# Design review: a minibinder against a bacterial ASCH domain protein

The target, a bacterial ASCH domain-containing protein: MTDIAERWWQALRRDRPDLALPEQYDLWYFGDSEDLARELLELVLAGTKTATAGLVWGADEAGTPKPGGYSLITDFDGTPRCVLQTMEVRVLPFDRVDAAFAHDEGEDDRSLASWREAHWSYFGRRCAELGREPTLDMPVFCERFRLVYPQPRG

The starting design, an 87-residue minibinder: LELDEVARLTDAEIAMNSLHLYVFERVGDEWEPVAGPRRLDPRQIRALSSEEDLAELVREVLREAGVEPPEDLSGYRARVVLLRPRY

Structure prediction before any mutation:
């Protein structure tokens, strides 16, 4: 049984064999709302956003992206939009994320202060859904990626 | 009506993931996507554990796609895809 994302992925593999895309990919979108997903995706497509962060919950960092892995990024409603390749991943306490990483996320004014405010709010919403409080030492994965498809705008 | 890839979902998995429902119709020996993806809210996610509630959700999704659902959904399957959003 082949869903729309899988059909899109296989079509891209056939149409662009030069990309050497594997069978396996992660499927996800940015943020937690239509507006946020659209805004962050636009930054990726513009080449401004080259990094992303997510919460690490559970033991052994299960579900954390791995260098070399591919992602199919959708909009908030699940429509495929782009392909990323993970280049680097670090797991850090929230308060140990540095200004260089915040800059690479490309959001707002690209400052660490803005990054902390936005991500504290976002991760706080994730924590609340789990019945937990956010903490400064909560583990986050910090992922740097490259845009594989479509080609970055110039 | 069968639901593919519905594992038992913990509260943590629900909070960490975005779940999308796809609906497929049997066409000959194959399954063709006919509706979705439809992003599920937490109430709809919990309804996936009930055959009656799942059937009603599938009918709603089919109607949104312009497909009038038959009384018997044996020619349909649903699939949930789990995603872990990032910022």
């Amino acid at each position: 049984m082949t869903d729309i994302a899988e059909r899109w992925w296989q079509a891209l593999r056939r149409d662009r064999p030069d990309l050497a895309l594997p069978e396996q990919y992660d499927l996800w979108y940015f943020g937690d709302s239509e507006d946020l997903a659209r805004e962050l995706l636009e930054l990726v497509l513009a080449g401004t956003k080259t990094a992303t962060a997510g919460l690490v919950w559970g033991a052994d960092e299960a579900g954390t992206p791995k260098p070399g892995g591919y992602s199919l990024i959708t909009d908030f409603d699940g429509t495929p939009r782009c392909v990323l390749q993970t280049m680097e991943v670090r797991v850090l306490p929230f308060d140990r994320v540095d200004a260089a990483f915040a800059h690479d996320e490309g959001e707002d004014d690209r400052s660490l202060a803005s990054w902390r405010e936005a991500h504290w709010s976002y991760f706080g919403r994730r924590c609340a859904e789990l019945g937990r409080e956010p903490t400064l030492d909560m583990p986050v994965f910090c992922e740097r990626f490259r845009l594989v498809y479509p080609q970055p705008r110039g | 009506l069968e639901l593919d890839e519905v594992a038992r979902l913990t509260d943590a998995e629900i909070a960490m993931n975005s779940l999308h429902l796809y609906v497929f119709e049997r066409v000959g020996d194959e399954w063709e996507p006919v509706a979705g993806p439809r992003r599920l809210d937490p109430r709809q996610i919990r309804a996936l554990s009930s055959e009656e509630d799942l059937a009603e959700l599938v009918r709603e999704v089919l109607r949104e796609a312009g497909v009038e659902p038959p009384e018997d959904l044996s020619g349909y399957r649903a699939r949930v895809v789990l995603l872990r959003p990032r910022y």

The site on the target includes its N-terminal residues, Met1 to Ile4, a strand and loop from Asp26 to Gly31, and a nearby loop from Phe76 to Gly78. It extends across the strand bearing Thr52 and Ala53 to a helical region that includes His119, Tyr122, Arg126 and Leu130. Aromatic and aliphatic surfaces mix with acidic residues such as Asp26, Glu107 and Glu143.

Every structure and outcome here is a computational prediction, untested by experiment. Each design is compared with the template, meaning the best design up to that point. Mutations always refer to the binder. The first template is the starting design, which the model cannot place on the target with confidence.

## The binder's C-terminus and second strand

Y87H changes the binder's C-terminal residue, a tyrosine with no reliable contacts to describe. The design scores level with the template and is not kept. Its placement is just as uncertain, so this says little about which side chain the position prefers.

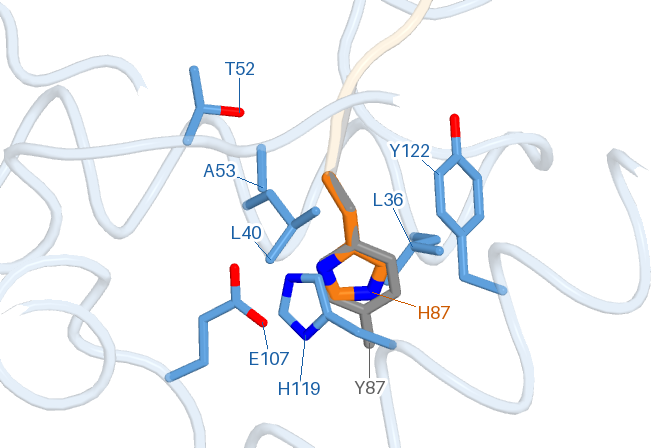
Y87H with target Leu36, Glu107, His119 and Tyr122, showing the old side chain in gray, the new one in orange and target residues in blue. Each close-up shows one of several predicted models, with close polar atoms joined by dashes; the discussion ignores those that don't recur across predictions.

H20F replaces a histidine in the binder's second strand, again without known contacts. The modelled interaction gets stronger, and this design becomes the template. The complex now has a defined arrangement, with Phe20 against target Tyr29, Asp77 and Gly78. A nonpolar ring probably settles on this aromatic and backbone surface more readily than the polar imidazole.

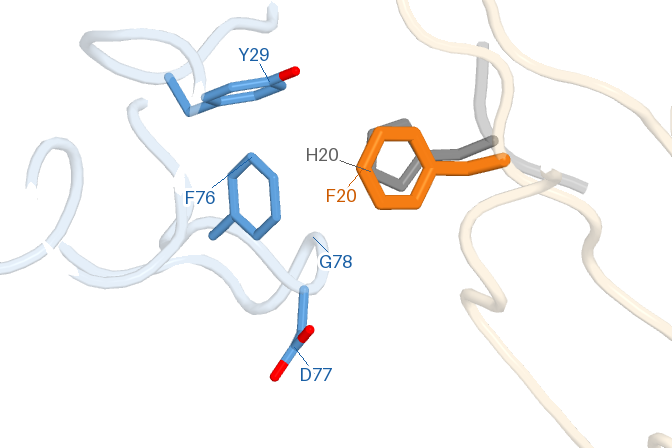
H20F with target Tyr29, Phe76, Asp77 and Gly78.

Y87R is made on this template, where Tyr87 lies against target Leu36, Leu40, Glu107, Ala118, His119 and Tyr122, and its backbone hydrogen-bonds to Lys49, Thr52 and Ala53. Predicted affinity rises, and the mutation is carried forward. Arg87 keeps those backbone bonds and all the packing except that with Leu40, and adds a salt bridge to target Glu107. The charge pair seems to outweigh the nearness of the target's positive Arg125.

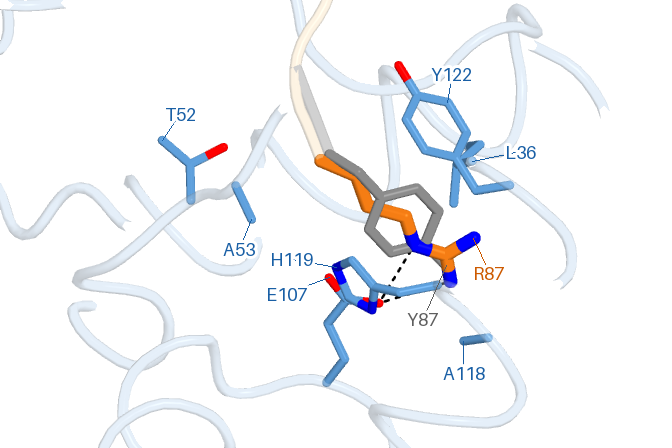
Y87R with target Leu36, Thr52, Ala53, Glu107, His119 and Tyr122.

## The target's N-terminus

F24W enlarges a ring in the binder's second strand that rests on target Met1, Thr2 and Asp3. The design scores below the template and is dropped. Trp24 touches the same residues and adds a hydrogen bond to the Thr2 backbone, while binder Ala15 gains contact with target Glu129. These contacts do not explain the decline.

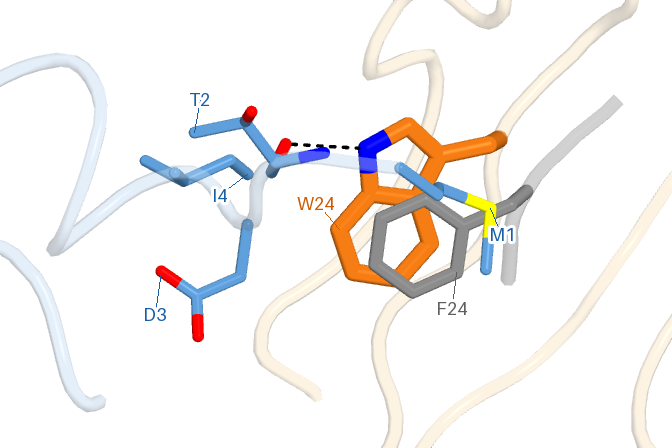
F24W with target Met1, Thr2, Asp3 and Ile4.

F24L/R39M changes the same phenylalanine along with a binder loop arginine. Arg39 hydrogen-bonds to target Tyr29 and the Phe76 backbone, and also packs against Phe76. Predicted affinity falls sharply, so the template stays. The model can no longer place the binder reliably. Leucine lacks the flat ring and methionine cannot replace arginine's hydrogen bonds, but the two effects cannot be separated here.

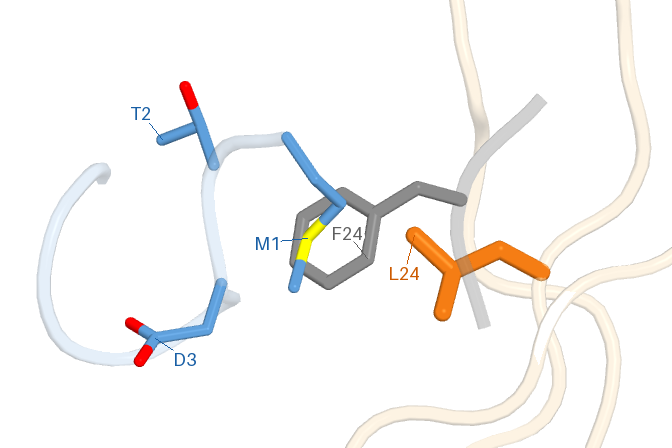
F24L with target Met1, Thr2 and Asp3.

F24M, on its own, puts a flexible chain where the ring covers target Met1 to Asp3. It is predicted to be harmful and is discarded. Met24 only grazes those residues, although binder Ala15 again reaches target Glu129. Taken together, the variants suggest that this position suits a flat side chain of about phenylalanine's size.

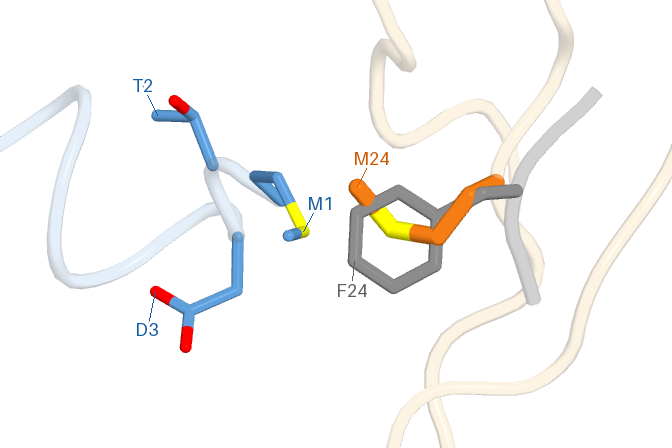
F24M with target Met1, Thr2 and Asp3.

## Around target Tyr29 and Ile4

P85L replaces a proline in the binder's tail that contacts target Tyr29 and Arg126. The modelled interaction gets weaker, and proline stays. Leu85 still meets Tyr29 but not Arg126. Binder Arg86 loses its backbone hydrogen bond with Tyr29, and binder Met16 loses its bond to Arg126 and its contact with Leu130. Proline's restricted backbone may hold the tail in a shape that supports these other contacts.

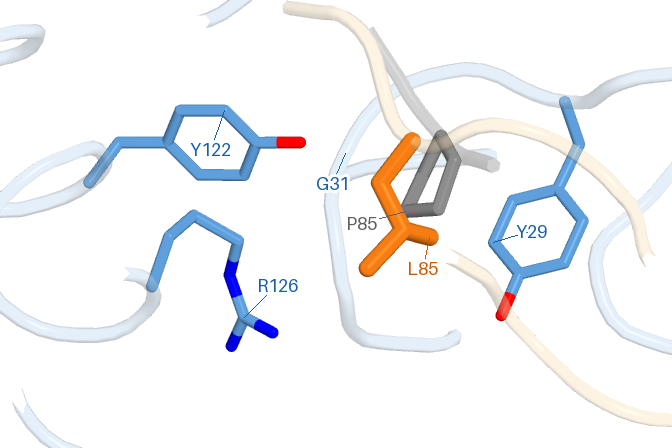
P85L with target Tyr29, Gly31, Tyr122 and Arg126.

P33Q/V81I alters the binder's third and fourth strands. Pro33 sits against target Ile4 and Arg7, while Val81 only brushes Asp3 and Leu27. The pair is predicted to be helpful and joins the template. Gln33 contacts target Asp3 and hydrogen-bonds to the Ile4 backbone, and Ile81 remains peripheral. Elsewhere, binder Arg84 gains contact with target Trp57, Phe20 leaves Tyr29, and binder Glu32 loses a salt bridge to Arg7. The new hydrogen bond is a plausible cause, but neither mutation is tested alone.

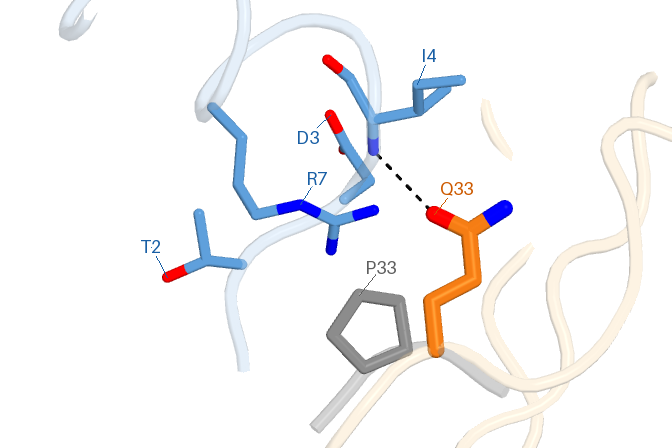
P33Q with target Thr2, Asp3, Ile4 and Arg7.

## The binder's tail and first helix

F20Y/R86Q adds a hydroxyl to the ring on target Asp77 and Gly78, and removes a charge from the tail. Arg86 forms salt bridges with target Asp26 and Glu143, packs among Trp28, Thr52, Pro65 and Phe141, and makes backbone bonds with Tyr29 and Gly31. The design scores far below the template and is set aside. No reliable arrangement survives. Neutral, shorter glutamine cannot form those salt bridges, which is the likelier cause, though Tyr20 may contribute.

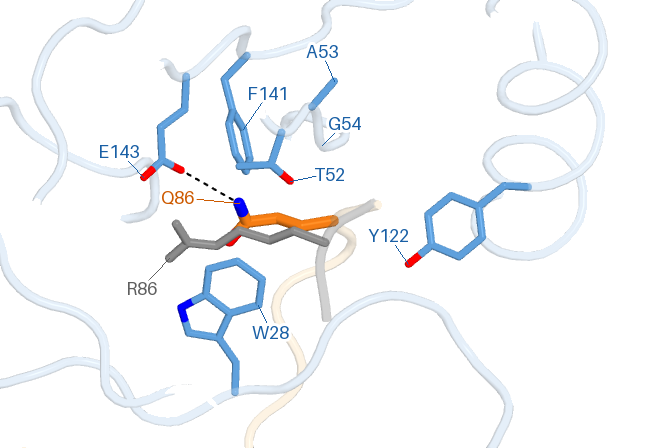
R86Q with target Trp28, Thr52, Tyr122, Phe141 and Glu143.

M16E/R77F changes a methionine in the binder's first helix and an arginine in its fourth strand. Met16 lies on target Trp57 and Leu130, with its backbone bonded to Arg126, and Arg77 touches target Met1. The modelled interaction gets much weaker, leaving the template unchanged. The binder's position again becomes uncertain. A carboxylate would be costly to bury on that nonpolar patch, but the share due to Phe77 is unknown.

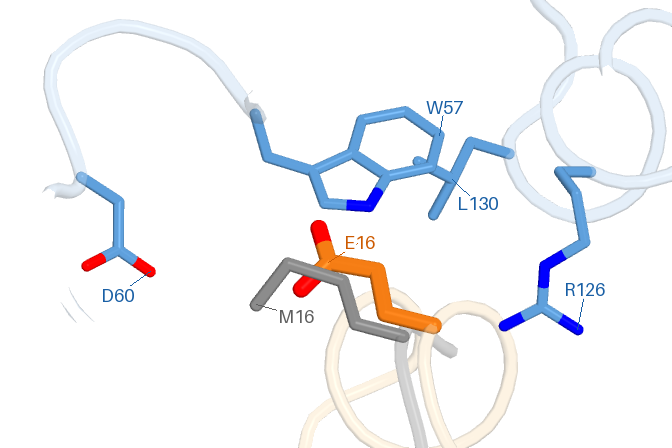
M16E with target Trp57, Asp60, Arg126 and Leu130.

R87T shortens the terminal side chain that pairs with target Glu107 and runs past Leu36, Ala118, His119 and Tyr122. Predicted affinity falls steeply, and arginine is retained. Thr87 keeps the backbone bonds, still touches His119 and Tyr122, and gains a hydrogen bond to His119. It loses the salt bridge and the packing on Leu36, Glu107 and Ala118. Elsewhere, binder Phe20 regains Tyr29 and Arg84 leaves Trp57. Backbone anchoring apparently needs the support of a side chain long enough to fill this site.

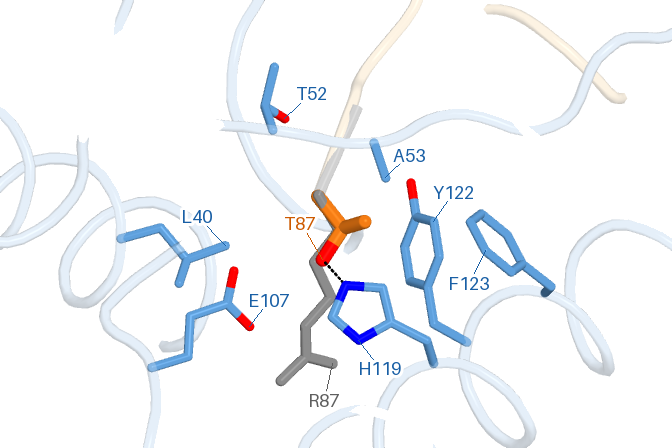
R87T with target Leu40, Thr52, Glu107, His119 and Tyr122.

M16L/S18P changes the methionine on target Trp57 and Leu130, plus a nearby loop serine that touches and hydrogen-bonds to target Tyr29. The design scores above the template and replaces it. Leu16 preserves methionine's contacts, and Pro18 packs on Tyr29 without the hydrogen bond. Binder Phe20 also returns to Tyr29, while Ala15 loses target Leu130 and Arg84 loses Trp57 and a bond to the Leu55 backbone. A less flexible side chain and a stiffer loop could each help, but the contacts do not settle which matters.

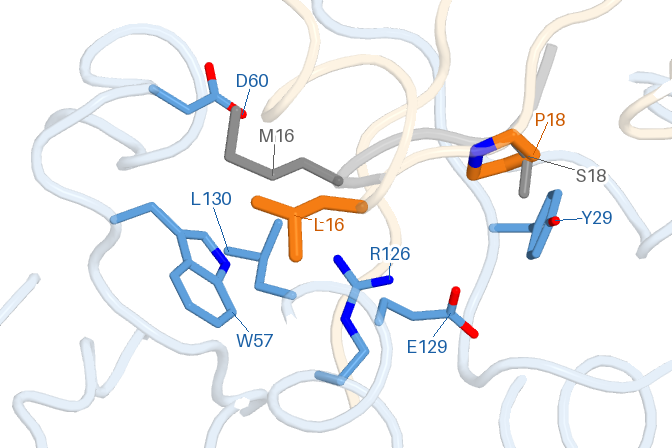
M16L/S18P with target Tyr29, Trp57, Arg126 and Leu130.

## The target's Gly78 loop and Glu107 pocket

F20H/R87Y restores two starting residues. In the template, Phe20 contacts target Tyr29 and Asp77, and Arg87 makes the salt bridge to Glu107. The reversal is predicted to be harmful and is not adopted. His20 touches and hydrogen-bonds to Tyr29 but leaves Asp77. Tyr87 regains Leu40 without the charge pair, and binder Arg79 loses its salt bridge to target Asp3. This agrees with the earlier single mutations. Unlike the starting design, this one still has a defined placement, suggesting that the other retained mutations help position it.

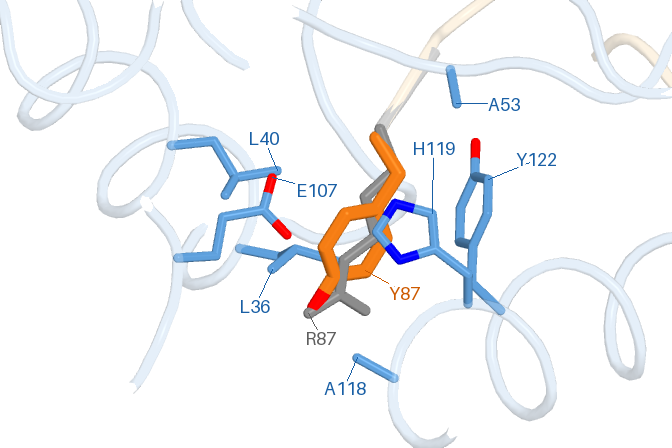
R87Y with target Leu36, Leu40, Glu107, His119 and Tyr122.

A15S/P37L changes a helix alanine at the fringe of target Glu129 and Leu130, and a loop proline resting on target Gly78. Predicted affinity falls a long way, and neither mutation is kept. Both new residues make the same contacts as the old, and the only loss is between binder Asp4 and target Met1. That hardly explains so large a drop. Serine's lower helix propensity or the loss of proline's rigidity may unsettle the binder itself.

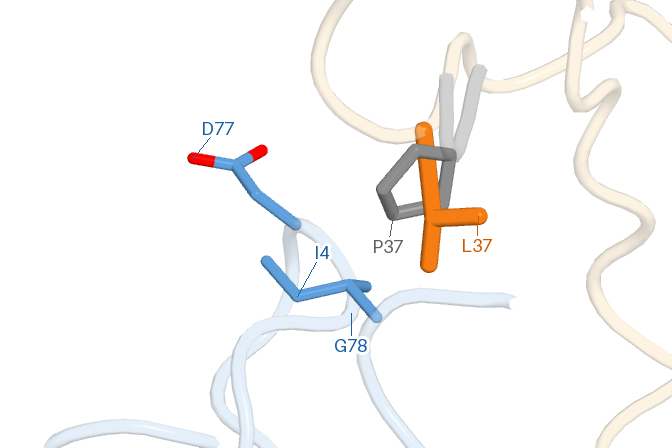
P37L with target Ile4, Asp77 and Gly78.

P85K/R87G replaces the proline on target Tyr29 and strips away the side chain paired with Glu107. The modelled interaction gets far weaker, so the template stands. The binder shifts, with Lys85 only skimming target Gly31 and Tyr122, and Gly87 keeping faint contacts without the backbone bonds. Binder Phe20, Leu83 and Arg86 lose target Tyr29, Trp28 and Thr52, respectively. Both mutations probably loosen the tail, and other substitutions at each position also lower predicted affinity.

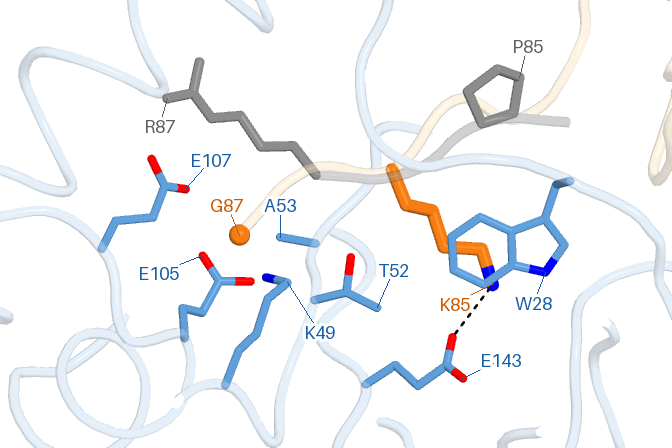
P85K/R87G with target Trp28, Lys49, Thr52, Glu107 and Glu143.

## What the target wants

The best design carries M16L/S18P/H20F/P33Q/V81I/Y87R. It scores far above the starting design and has a confidently modelled interface.

Its sequence: LELDEVARLTDAEIALNPLFLYVFERVGDEWEQVAGPRRLDPRQIRALSSEEDLAELVREVLREAGVEPPEDLSGYRARVILLRPRR

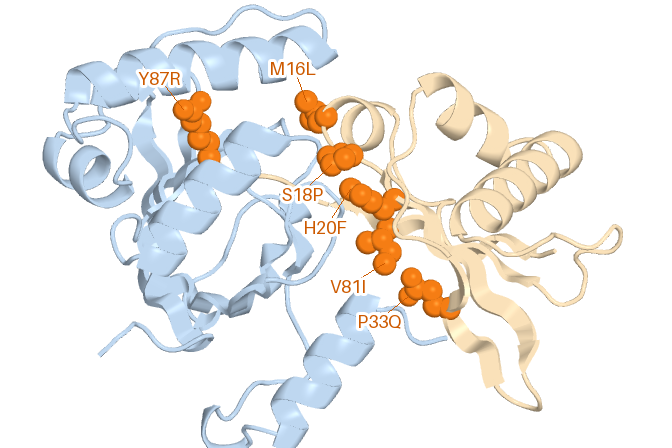
The whole final complex, with the target in pale blue, the binder in pale orange and side chains that differ from the start as orange spheres.

The predictions favor a binder tail that is rigid at Pro85 and ends in long, positive side chains. Arg86 pairs with target Asp26 and Glu143, while Arg87 pairs with Glu107 and bonds through its backbone to Lys49, Thr52 and Ala53. At position 87, tyrosine is a poorer substitute and threonine a much poorer one.

They also favor phenylalanine at binder position 20, against target Tyr29 and Asp77, and at position 24, over the target's N-terminus, where both tryptophan and methionine score lower.

Other preferences rest on paired mutations and are less certain. These are a nonpolar residue at binder position 16 for target Trp57 and Leu130, Pro18 against Tyr29, Gln33 bonding to the Ile4 backbone, and Arg39 bonding to Tyr29 and Phe76. The predictions argue against shortening or neutralizing the tail arginines, placing an acid on the Trp57 patch, and replacing Pro85 or, more tentatively, Pro37.